The target is the TROVE domain-containing protein from Micromonospora.

Target sequence: MRGRHPEIPADLTMLHARAELTGYRALLKNLRNFDDAGVPDYAAERVAARLADPARVAKSRLFPVNFYGAHKAVGSLRWGAALEKALQASLGYVPALTGRTLVVVDQSPSMFPGYPVSSKQQHEHITNAGLAKLFGSAVALRAADATLAGYGNTSYPVEFRGGDPLLRLIERPLG

Starting minibinder sequence: SEDDELEGRLTPVAPFDGEFREATEEEKREAREALRRELRRRIVLKMIREHLAANPDAEEVDVSIFSKGLNAPFKVPNN

The two are predicted to dock like this:
């Protein structure tokens, strides 16, 4: 077996040790390496359980963008459920606005790669439109009284309820 | 115009902390410039008018515009 790390089977043993001894951030950053190394199901289940633990998410002080970025980067179904749970738990670090808030999310054509007049891409794995949607949805879900809306060539409300999954709002097609 | 008057009432405020860091003065200017593009300006100002109309009892409302993961927050007096 061979991955981006040393070519010997000790990588699987080190994976188990790192999963038990390594901090949350490093665990999150190594998911593709675990896939490349072909980690067995029992090791993946232990990693997934640590990723999804709300207490560990809170201690990590990571924000929703970190978890959604990882979700987009890994591409494999193996980690998806754990990353979704971690993403949802990370809402705890989003400020809970108390006022009457309109949240407006830019989804115009320049926010997507491949358009002739595209803005510079700000994130390796998330489109600029995706970043706007992620941040706006997170703020809206945490706020006491928020109206969420998107705009592109037209404008549209984005209906949601308190407690809705953040990933569902982010992945819902808009406009 | 009425759009010019409403846009002039948008009062920039500091954003919240974290990944939603306070926008720099240059980023605030860029957000206002993006808002001023003809089509986007009309659409966003229309949404702000609708929000004000839906909150007639509020002396002011908050508006946060997210572009490229950056928050451009404003307070808007309700007349």
């Amino acid at each position: 077996m061979r991955g981006r790390h040393p070519e010997i089977p000790a990588d699987l043993t080190m994976l188990h040790a790192r999963a038990e001894l390594t901090g949350y951030r490093a665990l999150l950053k190594n998911l593709r390496n675990f896939d490349d190394a072909g980690v067995p199901d029992y090791a993946a289940e232990r990693v997934a359980a640590r990723l999804a633990d709300p207490a560990r998410v809170a201690k990590s002080r990571l924000f929703p963008v970190n978890f959604y970025g990882a979700h987009k980067a890994v591409g494999s179904l193996r980690w998806g459920a754990a990353l979704e749970k971690a993403l949802q738990a990370s809402l705890g670090y989003v400020p809970a606005l108390t006022g009457r808030t309109l949240v407006v999310v830019d989804q115009s054509p320049s926010m997507f790669p491949g358009y002739p007049v595209s803005s510079k891409q700000q994130h390796e794995h998330i489109t600029n439109a995706g970043l706007a949607k992620l941040f706006g949805s997170a703020v809206a879900l945490r706020a006491a009284d928020a109206t969420l809306a998107g705009y592109g060539n037209t404008s549209y409300p984005v209906e949601f309820r308190g407690g809705d999954p953040l990933l569902r709002l982010i992945e819902r097609p808009l406009g | 115009s009425e759009d010019d008057e409403l846009e002039g009432r948008l009062t920039p405020v500091a954003p919240f902390d974290g990944e939603f860091r306070e926008a720099t003065e240059e980023e605030k200017r860029e957000a206002r410039e993006a808002l001023r593009r003809e089509l986007r300006r009309r659409i966003v100002l229309k949404m702000i008018r609708e929000h004000l109309a839906a909150n007639p009892d509020a002396e002011e409302v908050d508006v946060s515009i997210f572009s490229k993961g950056l928050n451009a927050p404003f307070k808007v007096p309700n007349n």

None of these binders has been made or tested, so all structures and outcomes are computed predictions.

## Variant 1

Replacing M with L at position 47 and G with A at position 69 greatly weakens predicted binding. In the starting binder, M47 of helix 3 rests against target V104, A149, Y151 and S155, while loop residue G69 has no lasting contact. The variant cannot be placed reliably on the target, so neither replacement can be singled out. The start remains the running best.

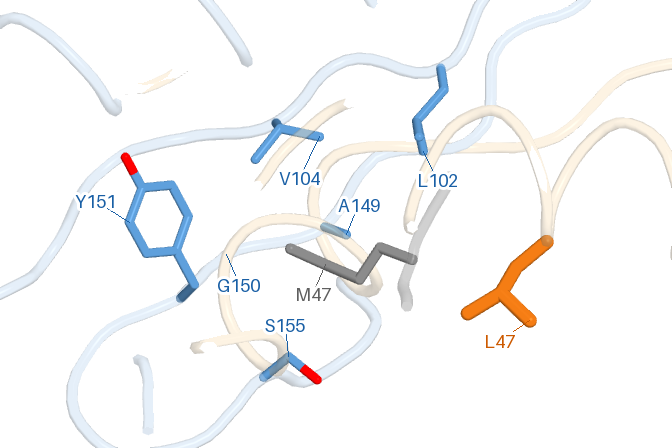
M to L at position 47, overlaid on the earlier pose, with the old side chain gray, the new one orange and target L102, V104, A149, Y151 and S155 blue. The close-ups each come from a single predicted structure, whose polar contacts are dashed; the text counts only contacts that most of the models share.

## Variant 2

Binding is evaluated for G to N at position 18, L to I at 39, D to A at 57 and S to P at 67, which together badly hurt predicted affinity. No dependable complex emerges. Alanine cannot keep binder D57's salt bridge to target R100, and proline lacks the groups that let S67 hydrogen-bond to target D106. Either loss could contribute.

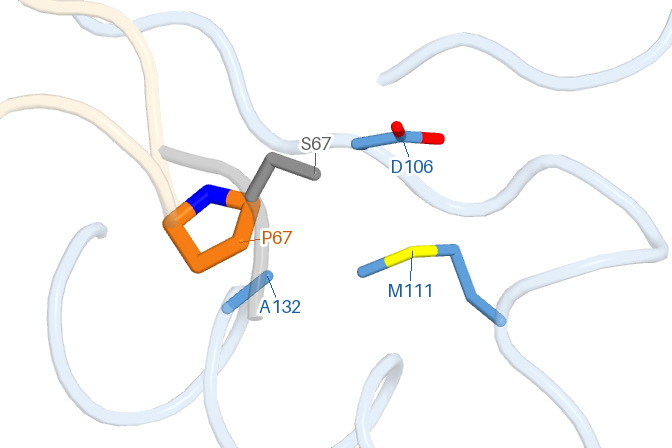
S to P at position 67, with target D106, M111 and A132.

## Variant 3

With F to V at position 16 and M to L at 47, predicted affinity is higher than for the running best. Neither residue at loop position 16 holds a contact. Binder L47 keeps target V104, A149 and S155 but leaves Y151, while binder H51 gains contact with target T101 and a hydrogen bond to the R100 backbone.

Leucine evidently can fit this largely nonpolar patch, which casts suspicion on alanine 69, or the pairing, in variant 1. Both new replacements carry forward.

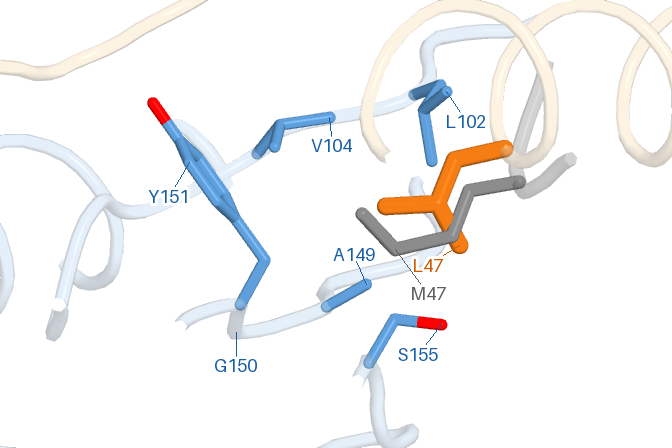
M to L at position 47, with target V104, A149, Y151 and S155.

## Variant 4

The variant with F to V at position 20, E to L at 38, I to H at 48 and D to N at 62 is predicted to perform far worse than the running best. Its placement is uncertain, as is the cause. Binder D62, in strand 2, pairs with target R100 and L102 through its backbone, which asparagine could also do. Polar histidine may instead disturb helix 3, where I48 grazes target L102.

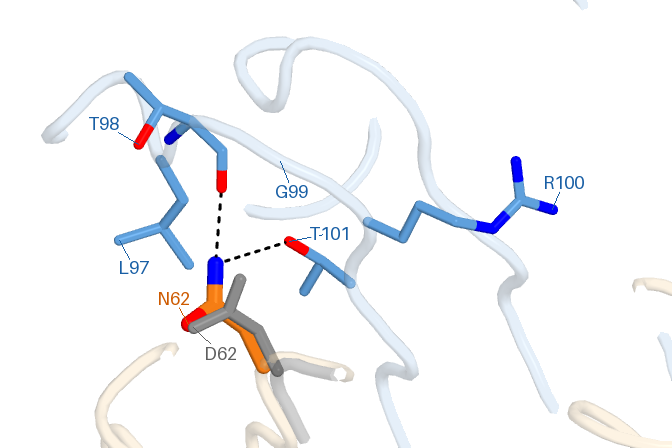
D to N at position 62, with target L97, T98, G99, R100 and T101.

## Variant 5

If V to F at position 16, S to V at 64, K to G at 68 and P to V at 73 are applied, binding is expected to go up. The restored F16 meets target F135. Binder V64 keeps the backbone hydrogen bonds to target L102 and V104 and adds contact with V103, consistent with valine's nonpolar, strand-favoring character. Binder G68 gives up lysine's packing against target M111 and N128, and position 73 stays out of contact.

Elsewhere, binder E38 gains a hydrogen bond to target Y151, and binder R40 bonds to target N153 and the G152 backbone. The credit cannot be divided, and all four replacements carry forward.

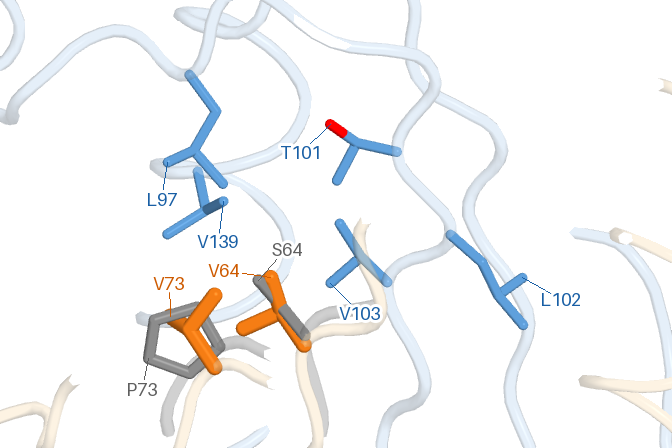
S to V at position 64 and P to V at 73, with target L102, V103 and V139.

## Variant 6

I to E at position 65 gives a predicted affinity loss. In strand 2, isoleucine only brushes target V104. Glutamate hydrogen-bonds to target Y151, but binder E38 loses its own bond there, and binder R40 loses contacts with target G152 and N153. The new bond seems to come at the expense of an existing network.

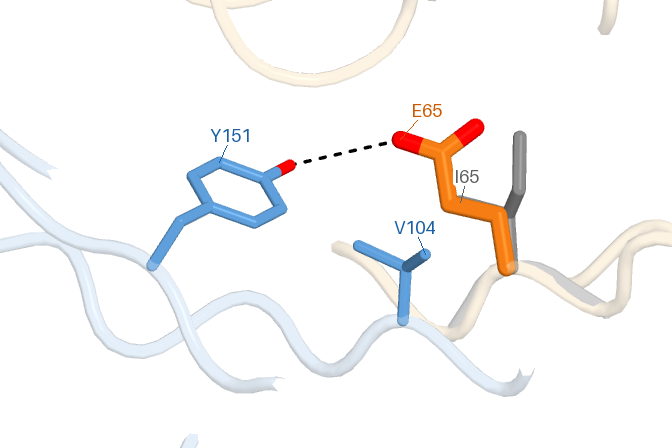
I to E at position 65, with target V104 and Y151.

## Variant 7

G to A at position 8 has essentially no effect on predicted binding. Alanine generally suits helices, but this helix 1 site does not engage the target. Although binder F66 picks up target V105, the running best stands.

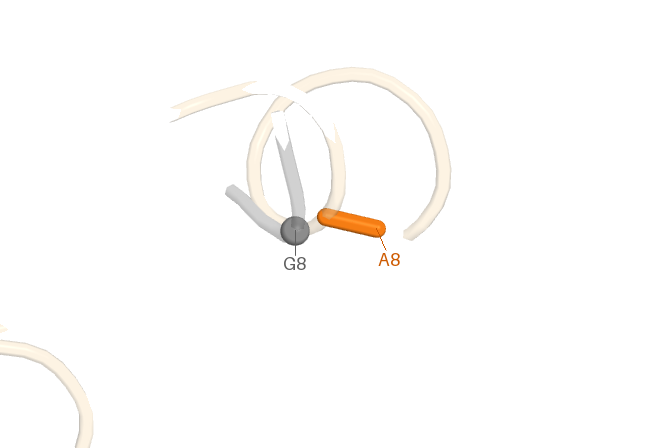
G to A at position 8, with no target residue near enough to draw.

## Variant 8

Binding is modelled for E to A at position 19, which neither helps nor hurts. This loop residue trades glancing contacts with target R61, F63 and Y93 for one with P95, so it probably contributes little either way.

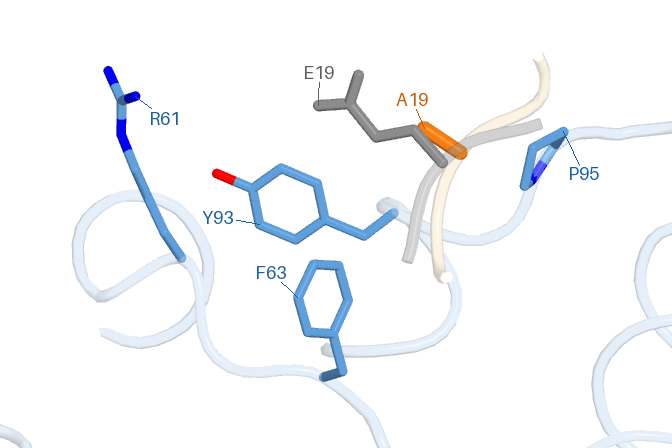
E to A at position 19, with target R61, F63, Y93 and P95.

## Variant 9

With G to A at position 18, V to T at 61, V to I at 63 and I to V at 65, computed affinity is lower. In strand 2, T61 sits more firmly against target R100 and T101, and binder I63 retains target L102. However, the binder shifts, and its R40 loses target Y151 and G152. Modest replacements can apparently add up to unsettle another part of the interface.

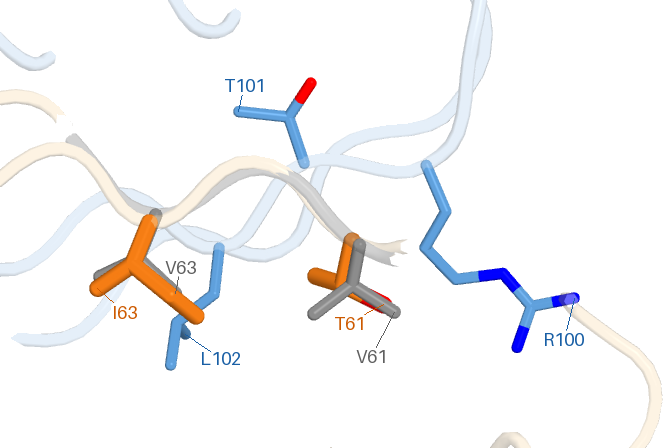
V to T at position 61 and V to I at 63, with target R100, T101 and L102.

## Variant 10

The variant with G to F at position 18 is predicted to perform on par with the running best. Where glycine skims target F63, the ring lies against both F63 and F135. The added nonpolar contact may be offset by the loop losing glycine's freedom.

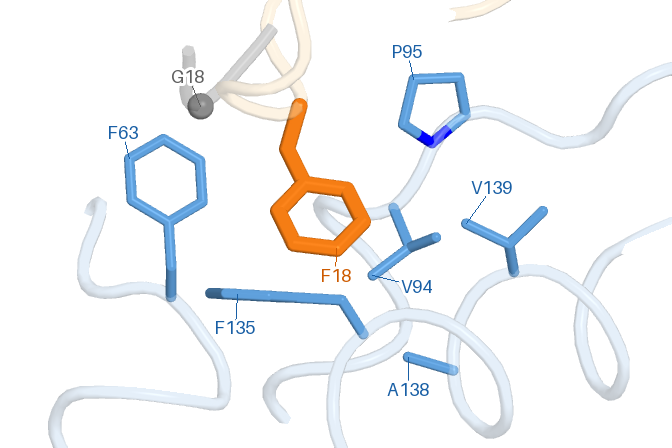
G to F at position 18, with target F63, P95, F135 and V139.

## Variant 11

If F to L at position 20 and F to E at 66 are applied, predicted binding stays flat. Binder L20 lets go of target P95 and L97. Binder E66 loses target V103 and V139 but still meets A132, F135 and G136, and keeps the backbone bonds to V104 and D106. That strand pairing may explain why a charge is tolerated on so nonpolar a surface.

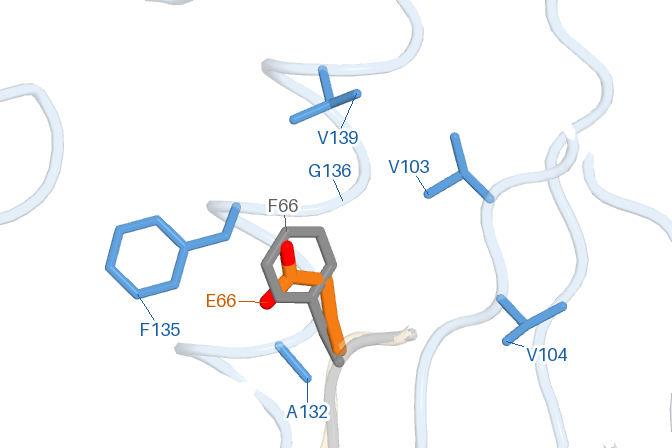
F to E at position 66, with target V103, A132, F135, G136 and V139.

## Variant 12

F to L at position 20, K to L at 46, I to V at 48 and V to S at 63 give a large predicted affinity loss. No trustworthy arrangement is found. In the running best, V63 leans on target L102 and binder I48 lightly touches it. Shrinking both, and making one polar, may leave that leucine poorly covered, though no replacement is isolated here.

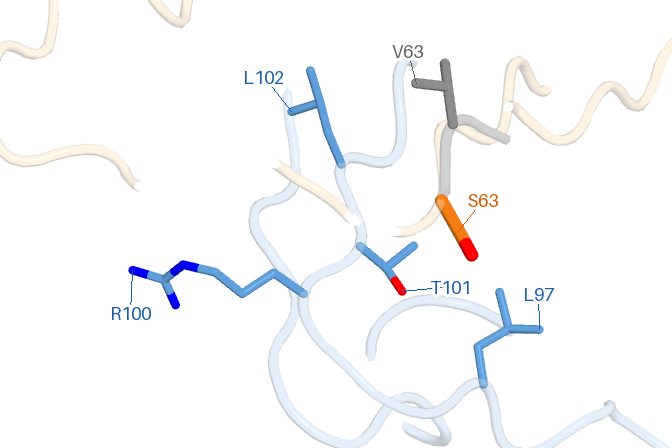
V to S at position 63, with target L97, R100, T101 and L102.

## Variant 13

F to A at position 20, R to Y at 40, L to M at 47 and G to M at 68 leave predicted binding about unchanged. Binder M47 regains target Y151, and binder M68 reaches target M111, S119, Q122 and N128. Tyrosine 40 covers arginine's site without its hydrogen bonds, alanine 20 loses target P95 and L97, and binder H51 loses its bonds to the target backbone. Gains and losses plausibly cancel.

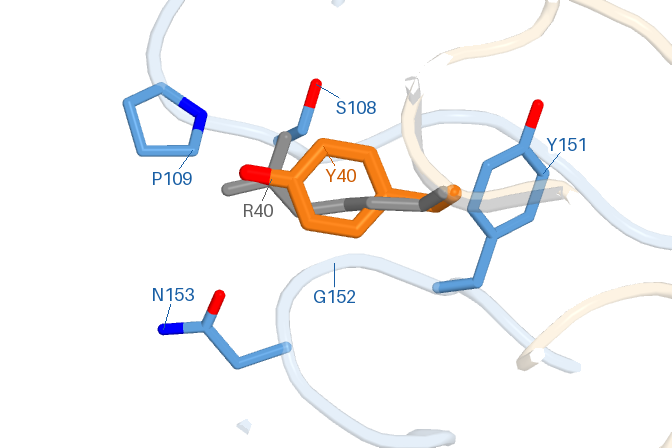
R to Y at position 40, with target S108, Y151, G152 and N153.

## Variant 14

Binding is evaluated for I to L at position 43, N to D at 55, V to Y at 61 and F to Y at 66, which severely hurt predicted affinity. Position 43 moves from target Y151 to T154, position 55 loses its hydrogen bond to target R100, and position 66 loses target V103. Binder R40 also loses contacts with target Y151 and G152. Since variant 11 tolerates losing V103, that loss alone is an unlikely explanation.

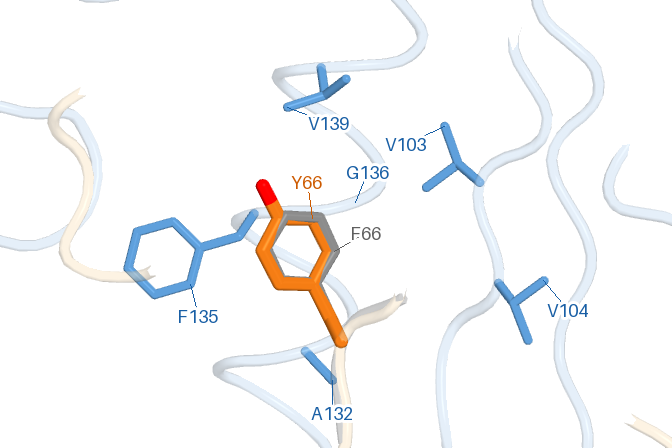
F to Y at position 66, with target V103, A132, F135, G136 and V139.

## Variant 15

With F to L at position 20 alone, computed affinity is similar to that of the running best. Leucine keeps target P95 but no longer reaches L97. The ring thus appears dispensable, which points to the other replacements in variant 12.

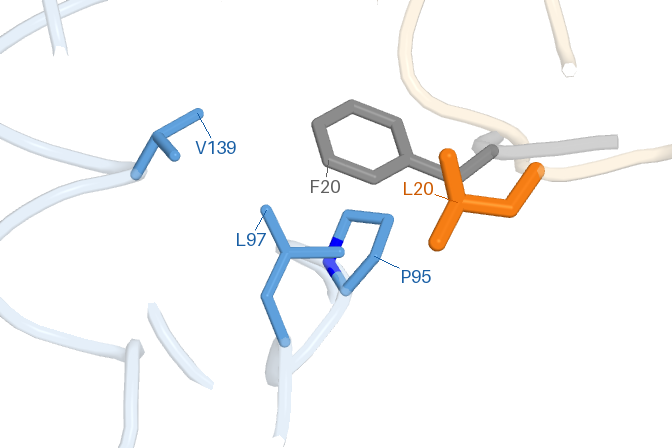
F to L at position 20, with target P95, L97 and V139.

## Variant 16

The variant with I to S at position 43 and D to Q at 62 is expected to perform worse than the running best. Serine still meets target Y151, with less nonpolar surface to offer. Glutamine keeps the strand pairing and adds hydrogen bonds to target T101 and the T98 backbone. These may not repay the bonds lost from binder R40 to target N153 and from binder H51 to target R100.

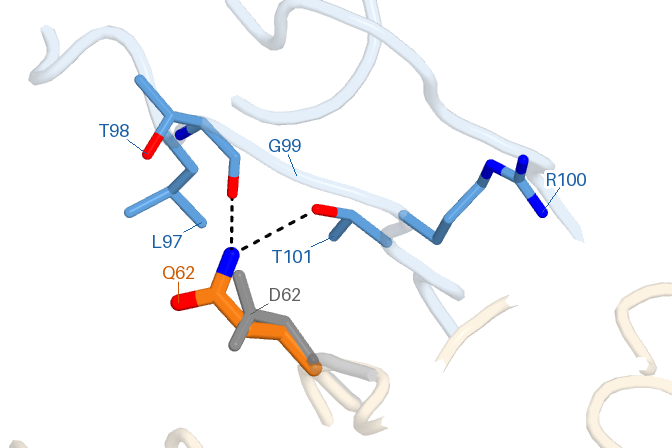
D to Q at position 62, with target T98, G99, R100 and T101.

## Variant 17

If L to P at position 39 is applied, predicted binding goes up. Neither residue holds a target contact, but binder V64 and F66 gain target V139 and V105, respectively. Proline restricts the backbone, so it may steady the loop between binder E38 and R40, although the contacts do not establish this. The replacement carries forward.

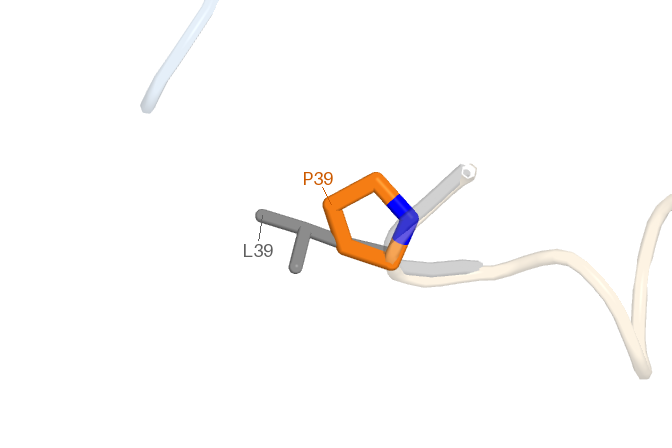
L to P at position 39, with no target residue near enough to draw.

## Variant 18

V to I at position 44 leaves predicted affinity at parity. Both side chains reach from helix 3 to target Y151, and the extra carbon finds no new partner. Hydrogen bonds from binder E38 to target Y151 and from binder S67 to target D106 disappear without evident cost. The replacement is not kept.

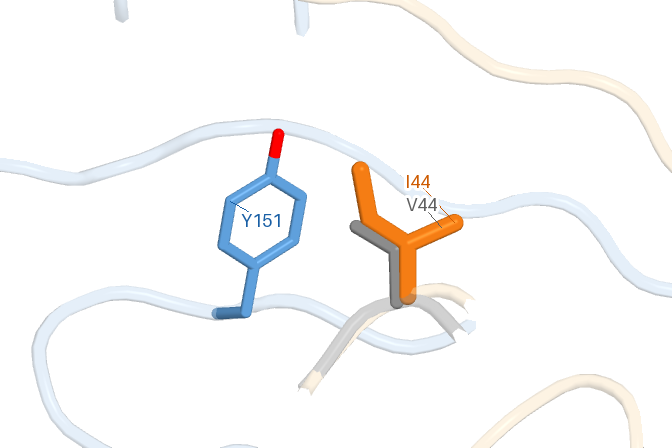
V to I at position 44, with target Y151.

## What the predictions favor

The overall best is variant 17, predicted to bind far better than the start. It carries L to P at position 39, M to L at 47, S to V at 64, K to G at 68 and P to V at 73.

Final sequence: SEDDELEGRLTPVAPFDGEFREATEEEKREAREALRREPRRRIVLKLIREHLAANPDAEEVDVVIFSGGLNAVFKVPNN

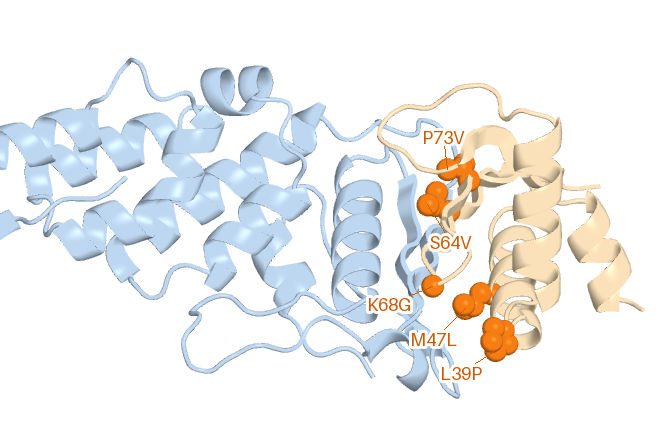
The final complex, with the target pale blue, the binder pale orange and side chains that differ from the start as orange spheres.

The predictions favor a binder strand whose positions 62, 64 and 66 pair with the target backbone from R100 to D106. Its best version has valine at 63 against target L102, valine at 64 against V103 and V139, and phenylalanine at 66 near F135, although that ring appears replaceable.

On helix 3, they favor aliphatic side chains at 43, 44 and 47, covering target Y151, V104 and A149. Polar residues flank these: binder R40 hydrogen-bonds to target S108, G152 and N153, while binder H51, N55 and D57 surround target R100. Proline at 39 is the only replacement shown to improve predicted binding by itself.

The predictions disfavor glutamate at 65 and, less certainly because they come in combinations, serine at 43 or 63, proline at 67 and alanine at 69. Extra contacts at the periphery bring little, and new hydrogen bonds tend not to pay when binder R40 loses its hold around target G152 and N153.